Fitting a minibinder to a PilZ domain

The surface this binder covers on its target, a PilZ domain-containing protein, is a patch of beta strands and the loops around them. Aromatic and other oily side chains lie there among polar residues and exposed backbone. The binder is a small helical protein of 64 residues. All the structures and shifts in binding described here are predictions, not measurements.

Target sequence: MSNPAPQAAPNAAAKSAPGRMLQLRLESKPVIYASYMSFLEYGGVFLPTDDKFDMGEEILLVLELVGLGKTEKIFIKTNVCWINANPSASGRPKGIGLAFGSDESGLKAKTIFENILSGLLHNERPTYTL

Starting binder sequence: MSRESNFDFFRSFAERASREEALEFFNQPENRRYFFRLLKERYPDAYEEYARLFGFSEEELLSA

Here is the predicted structure of the unmutated complex.
């Protein structure tokens, strides 16, 4: 029996699973830049969605970074820290900001993003959040 | 909820967001209620100051 991935438990069962599992696919450096939340100590990423979430909700994020060499799936523990319930006057899309955890998964994700975005982290161009 | 993550968000947001960006963030009621609930629990003096600075009533901060 191979190493199984963590599985979501049924709603409110004996063991509380991580919250919802969401997938995000980022296919270009400009979109990766706009999605990354560099102002957070451990980083974060904006996920466009019409679905409703609660602030602080735990999300297991399956992140795919495509077109930057090989496709990688990265599993990241996150919490909702930002909600754009409607598009803003500044043109930011509807969706949620997911703060990376301070654990191994978050640190790995932060490293990957900041390697990709090397030289752009202090850019003044707008993002989907700050 | 992680104390380090919540502290980092508030501090980073307060240091980096312009007044216009802060108003846009708070214009989303979900953001406003969560942010001010954290302030009330952890930094009650900042809660009072921010509520006054941005002109929010207690009703706007904690309900609907």
């Amino acid at each position: 029996m191979s190493n199984p991935a963590p599985q979501a438990a049924p709603n409110a069962a004996a063991k509380s699973a991580p919250g919802r599992m969401l997938q995000l696919r980022l296919e270009s450096k400009p979109v990766i830049y706009a999605s990354y939340m560099s102002f957070l100590e451990y980083g974060g990423v904006f996920l466009p969605t019409d679905d409703k979430f609660d602030m602080g909700e735990e999300i297991l994020l399956v992140l795919e970074l495509v077109g930057l060499g090989k496709t990688e799936k990265i599993f990241i523990k996150t919490n909702v820290c930002w909600i754009n319930a409607n598009p803003s006057a500044s043109g930011r899309p509807k969706g949620i900001g997911l703060a990376f955890g301070s654990d191994e998964s978050g640190l790995k994700a932060k490293t990957i993003f900041e390697n990709i975005l090397s030289g752009l982290l202090h850019n003044e161009r707008p993002t989907y959040t700050l | 909820m992680s104390r380090e993550s919540n502290f980092d968000f508030f501090r980073s947001f307060a240091e980096r967001a312009s007044r216009e960006e802060a108003l846009e963030f708070f214009n989303q009621p979900e953001n406003r209620r969560y942010f001010f609930r954290l302030l009330k629990e952890r930094y009650p003096d900042a809660y009072e100051e921010y509520a006054r600075l941005f002109g929010f009533s207690e009703e706007e901060l904690l309900s609907a």

Each round alters the best design so far, which at the outset is the starting binder.

Round 1. Phe9Arg + Asn31Arg replaces a first-helix ring that rests against the target's Phe39, Leu40, Cys81 and Trp82, and a third-helix amide that hydrogen-bonds to the backbone of target Ile83. Edited this way, the binder is predicted to bind much less strongly. No reliable placement on the target emerges. Forcing charges against oily residues is a likely cause, though either change could be responsible.

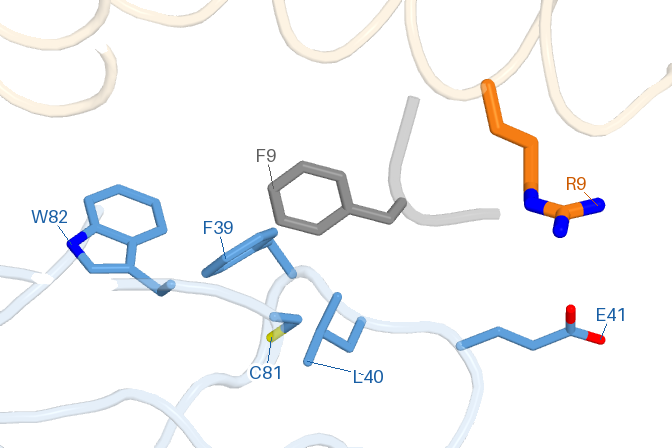
Phe9Arg, laid onto the earlier design's pose, with the old side chain in gray, the new one in orange, and target Phe39, Leu40, Cys81 and Trp82 in blue. Throughout, dashed lines are the polar contacts of just the one model drawn; only those that persist from model to model count as bonds in the text.

Round 2. The binder is altered by Gln28Ser, shortening a loop residue that lies against target Asn84 and hydrogen-bonds to the backbone of Ala85. Its predicted grip loosens, and its position becomes uncertain. Serine can form hydrogen bonds too, but probably cannot reach as far.

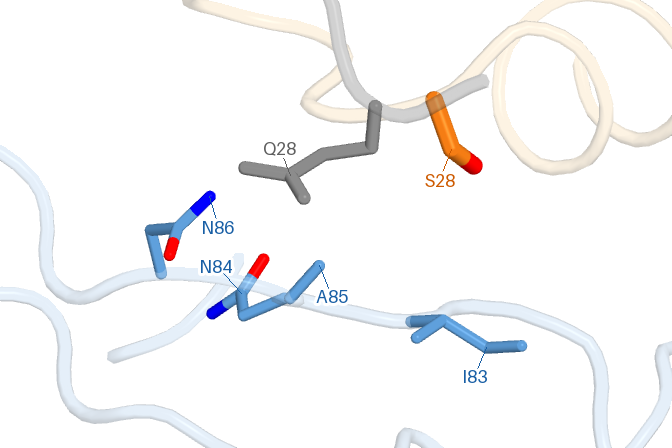
Gln28Ser beside target Ile83, Asn84, Ala85 and Asn86.

Round 3. Tyr43Glu changes a binder loop residue with no lasting contact with the target. This variant's computed binding is far weaker than that of the starting design, and no clear binding mode appears. Interface contacts do not explain this; the tyrosine may support the binder's own fold.

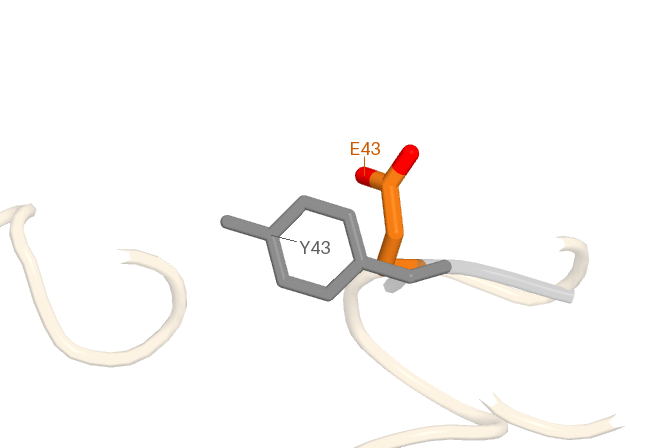
Tyr43Glu, laid onto the earlier design's pose, with no target residue near enough to draw.

Round 4. Asp8Arg reverses a negative charge on the first helix that sits close to the target's likewise negative Glu41. The change seems to help predicted binding, and it is carried forward in the best design so far. Arg8 lies against target Tyr42. Elsewhere, binder Ser5 gains a hydrogen bond to target Asn79, while binder Ser12 and Phe13 pick up contacts with target Leu40 and Phe39, respectively. Relief from charge repulsion plausibly lets the helix settle more snugly.

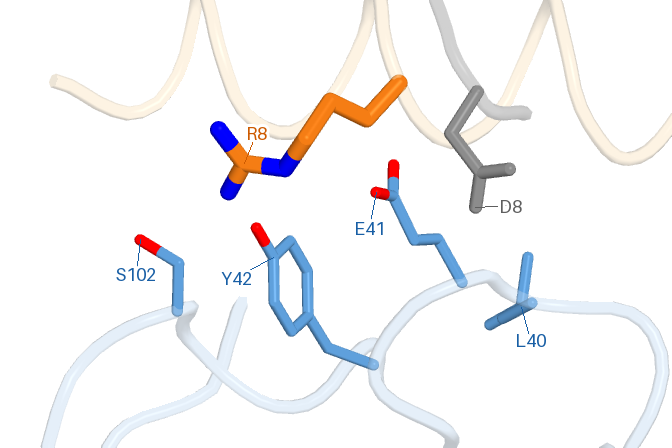
Asp8Arg with target Leu40, Glu41, Tyr42 and Ser102.

Round 5. Ser5Ala + Phe13Leu removes the hydroxyl that bonds to target Asn79 and the ring that touches target Phe39, Trp82 and Leu130. With these changes, the binder is expected to bind much less strongly. Ala5 makes no consistent contact, and Leu13 reaches only Leu130. Binder Arg8 trades target Tyr42 for a salt bridge with Glu41, and the backbone of binder Met1 bonds to Asn79, but binder Phe9 loses target Cys81 and binder Ser12 loses Phe39. The new polar links apparently cannot make up for what is lost.

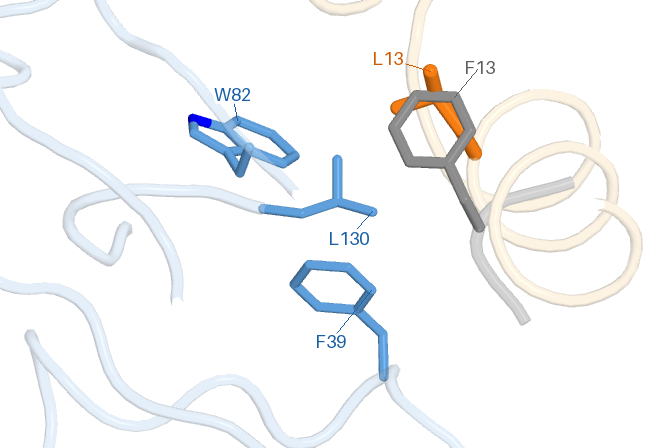
Phe13Leu with target Phe39, Trp82 and Leu130.

Round 6. The binder is altered by Gln28Arg + Glu30Val. In the best design so far, Gln28 hydrogen-bonds to target Asn84 and the Ala85 backbone, while Glu30, on the third helix, leans on target Ile83. The modelled grip loosens sharply, leaving no trustworthy arrangement to inspect. Losing the glutamine's bonds may contribute, but this pair alone cannot apportion the blame.

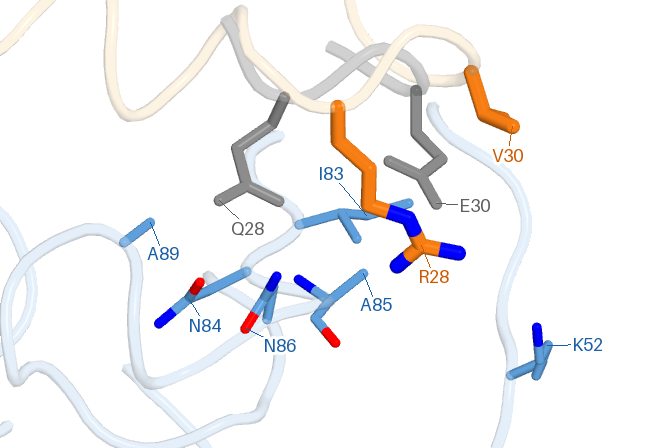
Gln28Arg + Glu30Val, laid onto the earlier design's pose, near target Ile83, Asn84, Ala85 and Asn86.

Round 7. Phe9Ala trims away the ring that meets target Phe39, Leu40, Cys81 and Trp82. The variant's predicted binding is far weaker than that of the best design so far, and it has no well-defined seat on the target. A methyl group probably leaves a hollow where the ring joins these hydrophobic residues.

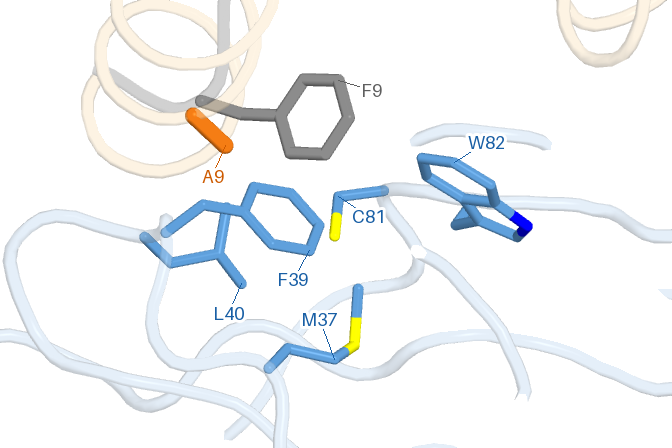
Phe9Ala among target Met37, Phe39, Leu40, Cys81 and Trp82.

Round 8. Ser2Asn + Phe13Leu changes a first-helix serine that only grazes target Gly56 and Glu58, along with the ring against target Phe39, Trp82 and Leu130. The pair seems to hurt computed binding badly, and the complex is poorly defined. Suspicion falls on Phe13Leu, which is shared with round 5, though neither round isolates it.

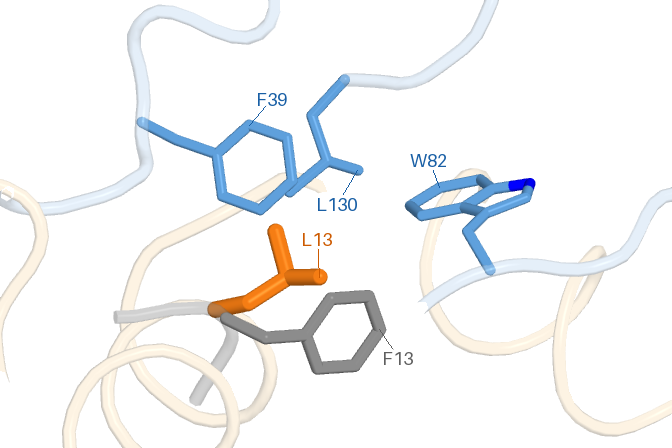
Phe13Leu, laid onto the earlier design's pose, facing target Phe39, Trp82 and Leu130.

Round 9. Phe13Leu now comes alone, replacing the same ring beside target Phe39, Trp82 and Leu130. So edited, the binder is predicted to bind much less strongly, with no dependable placement. This change is thus enough to cause a large loss by itself. Leucine is still oily, which suggests that the site needs the size and flat face of a ring.

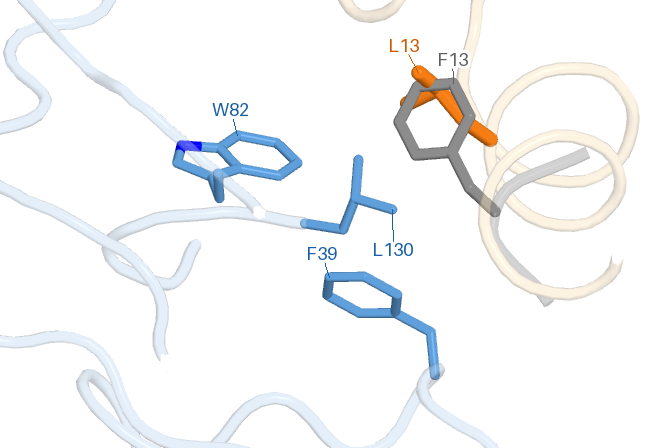
Phe13Leu next to target Phe39, Trp82 and Leu130.

Round 10. The binder is altered by Ser2Asn + Glu21Val. Ser2 brushes target Gly56 and Glu58, and Glu21, on the second helix, rests on target Leu130. The predicted hold becomes far looser. Asn2 finds no stable partner, Val21 meets target Trp82, and the binder shifts. Its Arg8 leaves target Tyr42 to bond with the Ser38 backbone, near the like charge of Lys110, while its Ser5 and Phe9 lose target Asn79 and Cys81. The new oily contact seems to come at the expense of the first helix's fit.

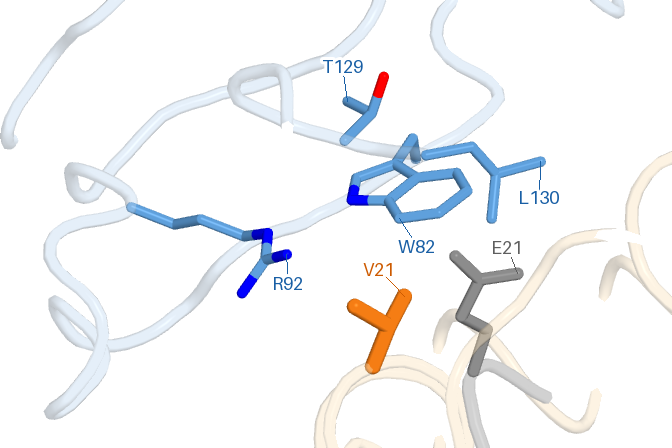
Glu21Val with target Trp82, Arg92, Thr129 and Leu130.

Round 11. Arg8Gln + Phe35Ile replaces the arginine lying on target Tyr42 and a third-helix ring touching target Met55. This variant's modelled binding is much weaker than that of the best design so far, and where it sits is unclear. Both new side chains are shorter and may fall short of their partners, but their effects cannot be separated.

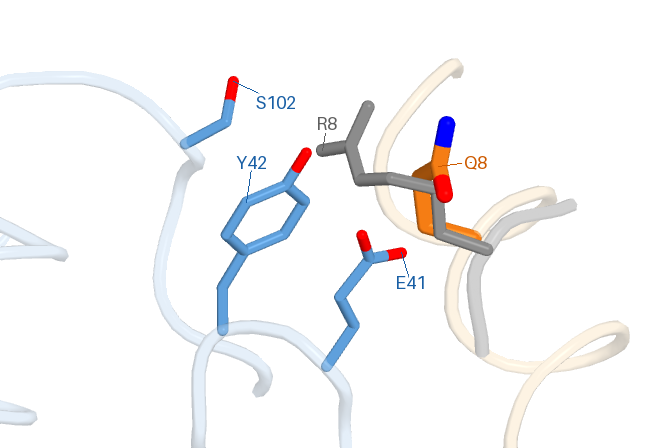
Arg8Gln near target Glu41, Tyr42 and Ser102.

Round 12. Gln28Arg, on its own, swaps out the amide that bonds to target Asn84 and the Ala85 backbone. The change seems to do predicted binding great harm, and no convincing complex forms. It could account for round 6 without Glu30Val. Since shorter serine also loses ground, the site probably suits glutamine's particular length and hydrogen-bonding pattern.

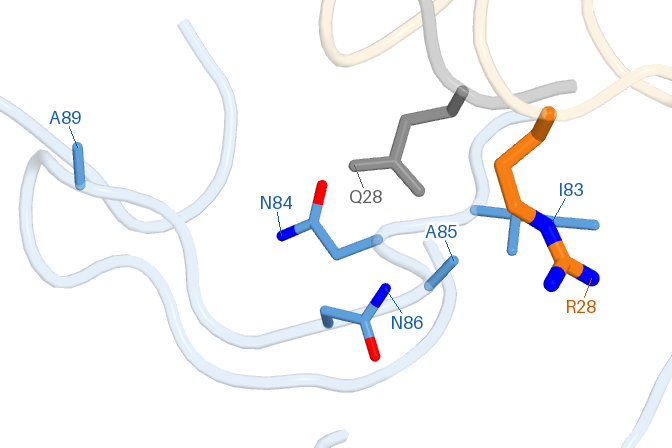
Gln28Arg beside target Asn84, Ala85, Asn86 and Ala89.

Round 13. Glu21Val alone replaces the glutamate resting on target Leu130. With this change, the binder is expected to bind far less strongly. Val21 only skims target Trp82, Arg92, Thr129 and Leu130, and the binder shifts again. Its Ser5 moves from target Asn79 to Glu41 and its Tyr34 gains target Cys81, while its Arg8 and Phe9 lose Tyr42 and Cys81. The echo of round 10 points to valine, which is short, uncharged and ill-suited to helices, as the likely cause in both.

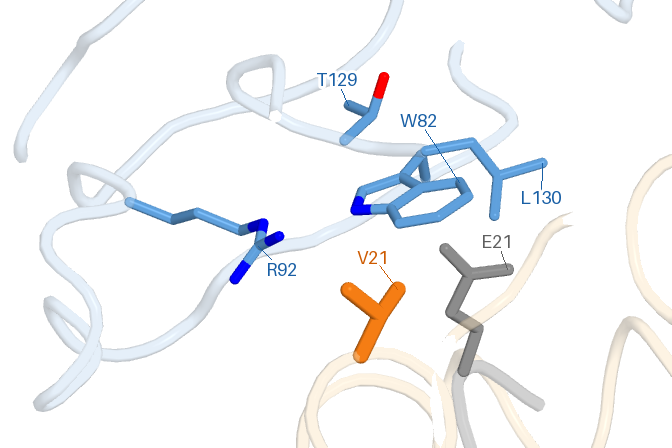
Glu21Val alongside target Trp82, Arg92, Thr129 and Leu130.

Round 14. The binder is altered by Phe13Leu + Gln28Leu, affecting the ring against target Phe39, Trp82 and Leu130 and the amide bonded to target Asn84 and Ala85. Its computed grip slackens greatly, and its placement is unresolved. Phe13Leu could explain that alone, although leucine at position 28 also cannot make side-chain hydrogen bonds.

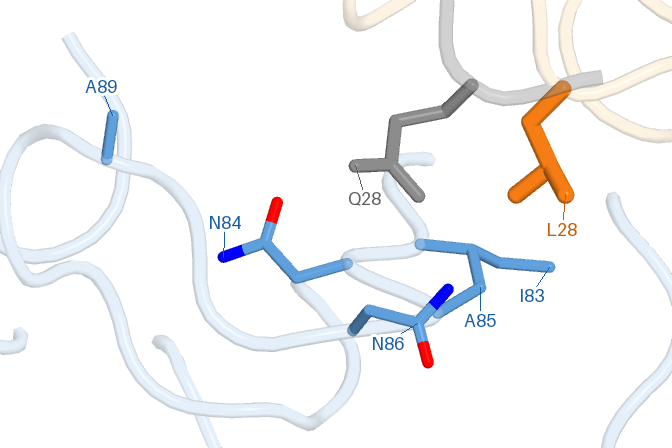
Gln28Leu with target Ile83, Asn84, Ala85 and Asn86.

Round 15. Phe25Tyr + Glu30Phe adds a hydroxyl to the second-helix ring on target Trp82 and puts a ring where glutamate touches target Ile83. Predicted binding for this variant is far weaker than for the best design so far. With no credible structure of the complex, the cause stays open: the hydroxyl may be costly to bury, or the new ring may crowd its neighbors.

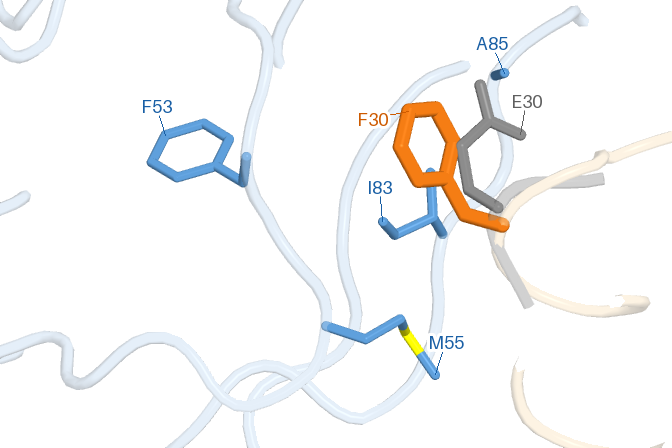
Glu30Phe near target Phe53, Met55, Ile83 and Ala85.

Round 16. Phe13Ile + Ala17Ile replaces the ring touching target Phe39, Trp82 and Leu130 and enlarges a loop alanine that also meets Leu130. The pair seems to hurt modelled binding severely, and the binder finds no definite position. Isoleucine, like leucine, may be a poor stand-in for the ring, and the added bulk at position 17 may not fit.

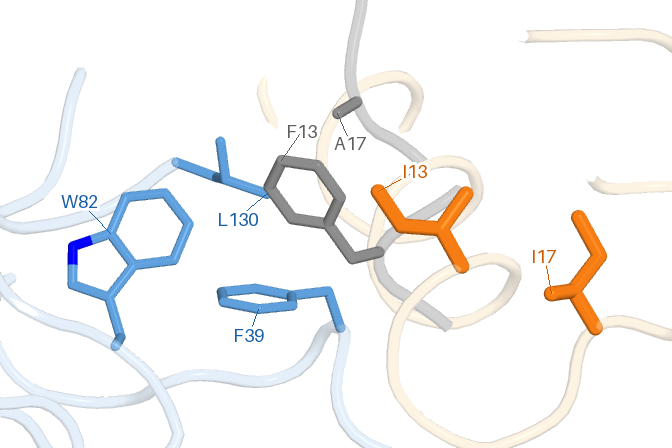
Phe13Ile + Ala17Ile with target Phe39, Trp82 and Leu130.

Round 17. Arg16Lys + Phe35Tyr changes a first-helix arginine lying on target Phe39 and Leu130, and the ring against target Met55. Edited this way, the binder is predicted to bind much more strongly, and both changes are kept. Lys16 retains only the Phe39 contact. Tyr35 still touches Met55, and now also presses on target Cys81 and hydrogen-bonds to its backbone. Binder Ser2 settles against target Gly56, while binder Asn6 meets Cys81 and bonds to the backbone of target Val80. Anchoring by the new hydroxyl is a plausible reason for the gain, but neither change is tested alone.

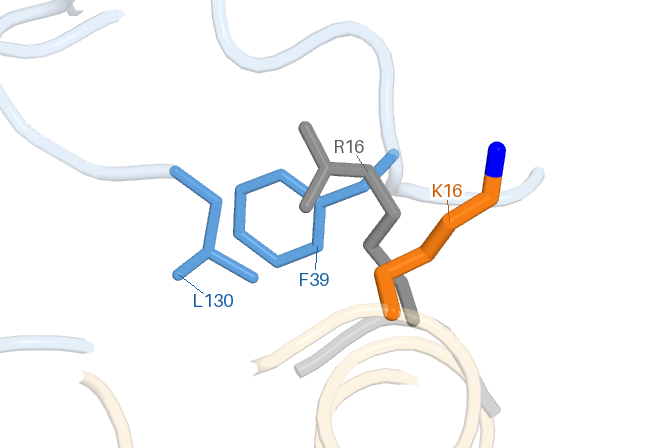
Arg16Lys beside target Phe39 and Leu130.

The best design overall carries Asp8Arg + Arg16Lys + Phe35Tyr, and its predicted binding is far stronger than the starting binder's, with a well-defined interface.

Final binder sequence: MSRESNFRFFRSFAEKASREEALEFFNQPENRRYYFRLLKERYPDAYEEYARLFGFSEEELLSA

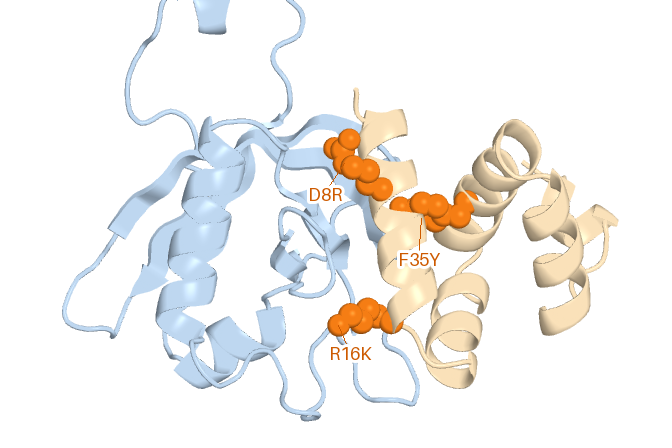
The whole final complex, with the target in pale blue, the binder in pale orange and the side chains that differ from the start as orange spheres.

So what does this target want? The predictions favor aromatic rings over its Phe39, Trp82 and Leu130. Binder Phe9 and Phe13 have the clearest support, since alanine at the first or even leucine at the second is very costly. Binder Phe25 and the small Ala17 complete that cover, though they are varied only alongside other changes.

Around this core, the predictions favor polar groups that reach the target's backbone. Glutamine suits binder position 28, bonding to target Ala85 and Asn86 in the final model, while binder Asn6, Asn31 and Tyr35 bond to target Val80, Ile83 and Cys81, respectively. Tyr35 is favored together with Lys16. Arginine suits position 8, beside target Tyr42, and glutamate suits position 21, where it joins binder Glu24 in salt bridges to target Arg92.

The predictions argue against aspartate facing target Glu41, shrinking the central rings, valine at position 21, and serine or arginine at position 28. They also favor keeping binder Tyr43, a reminder that a residue can matter without steadily touching the target.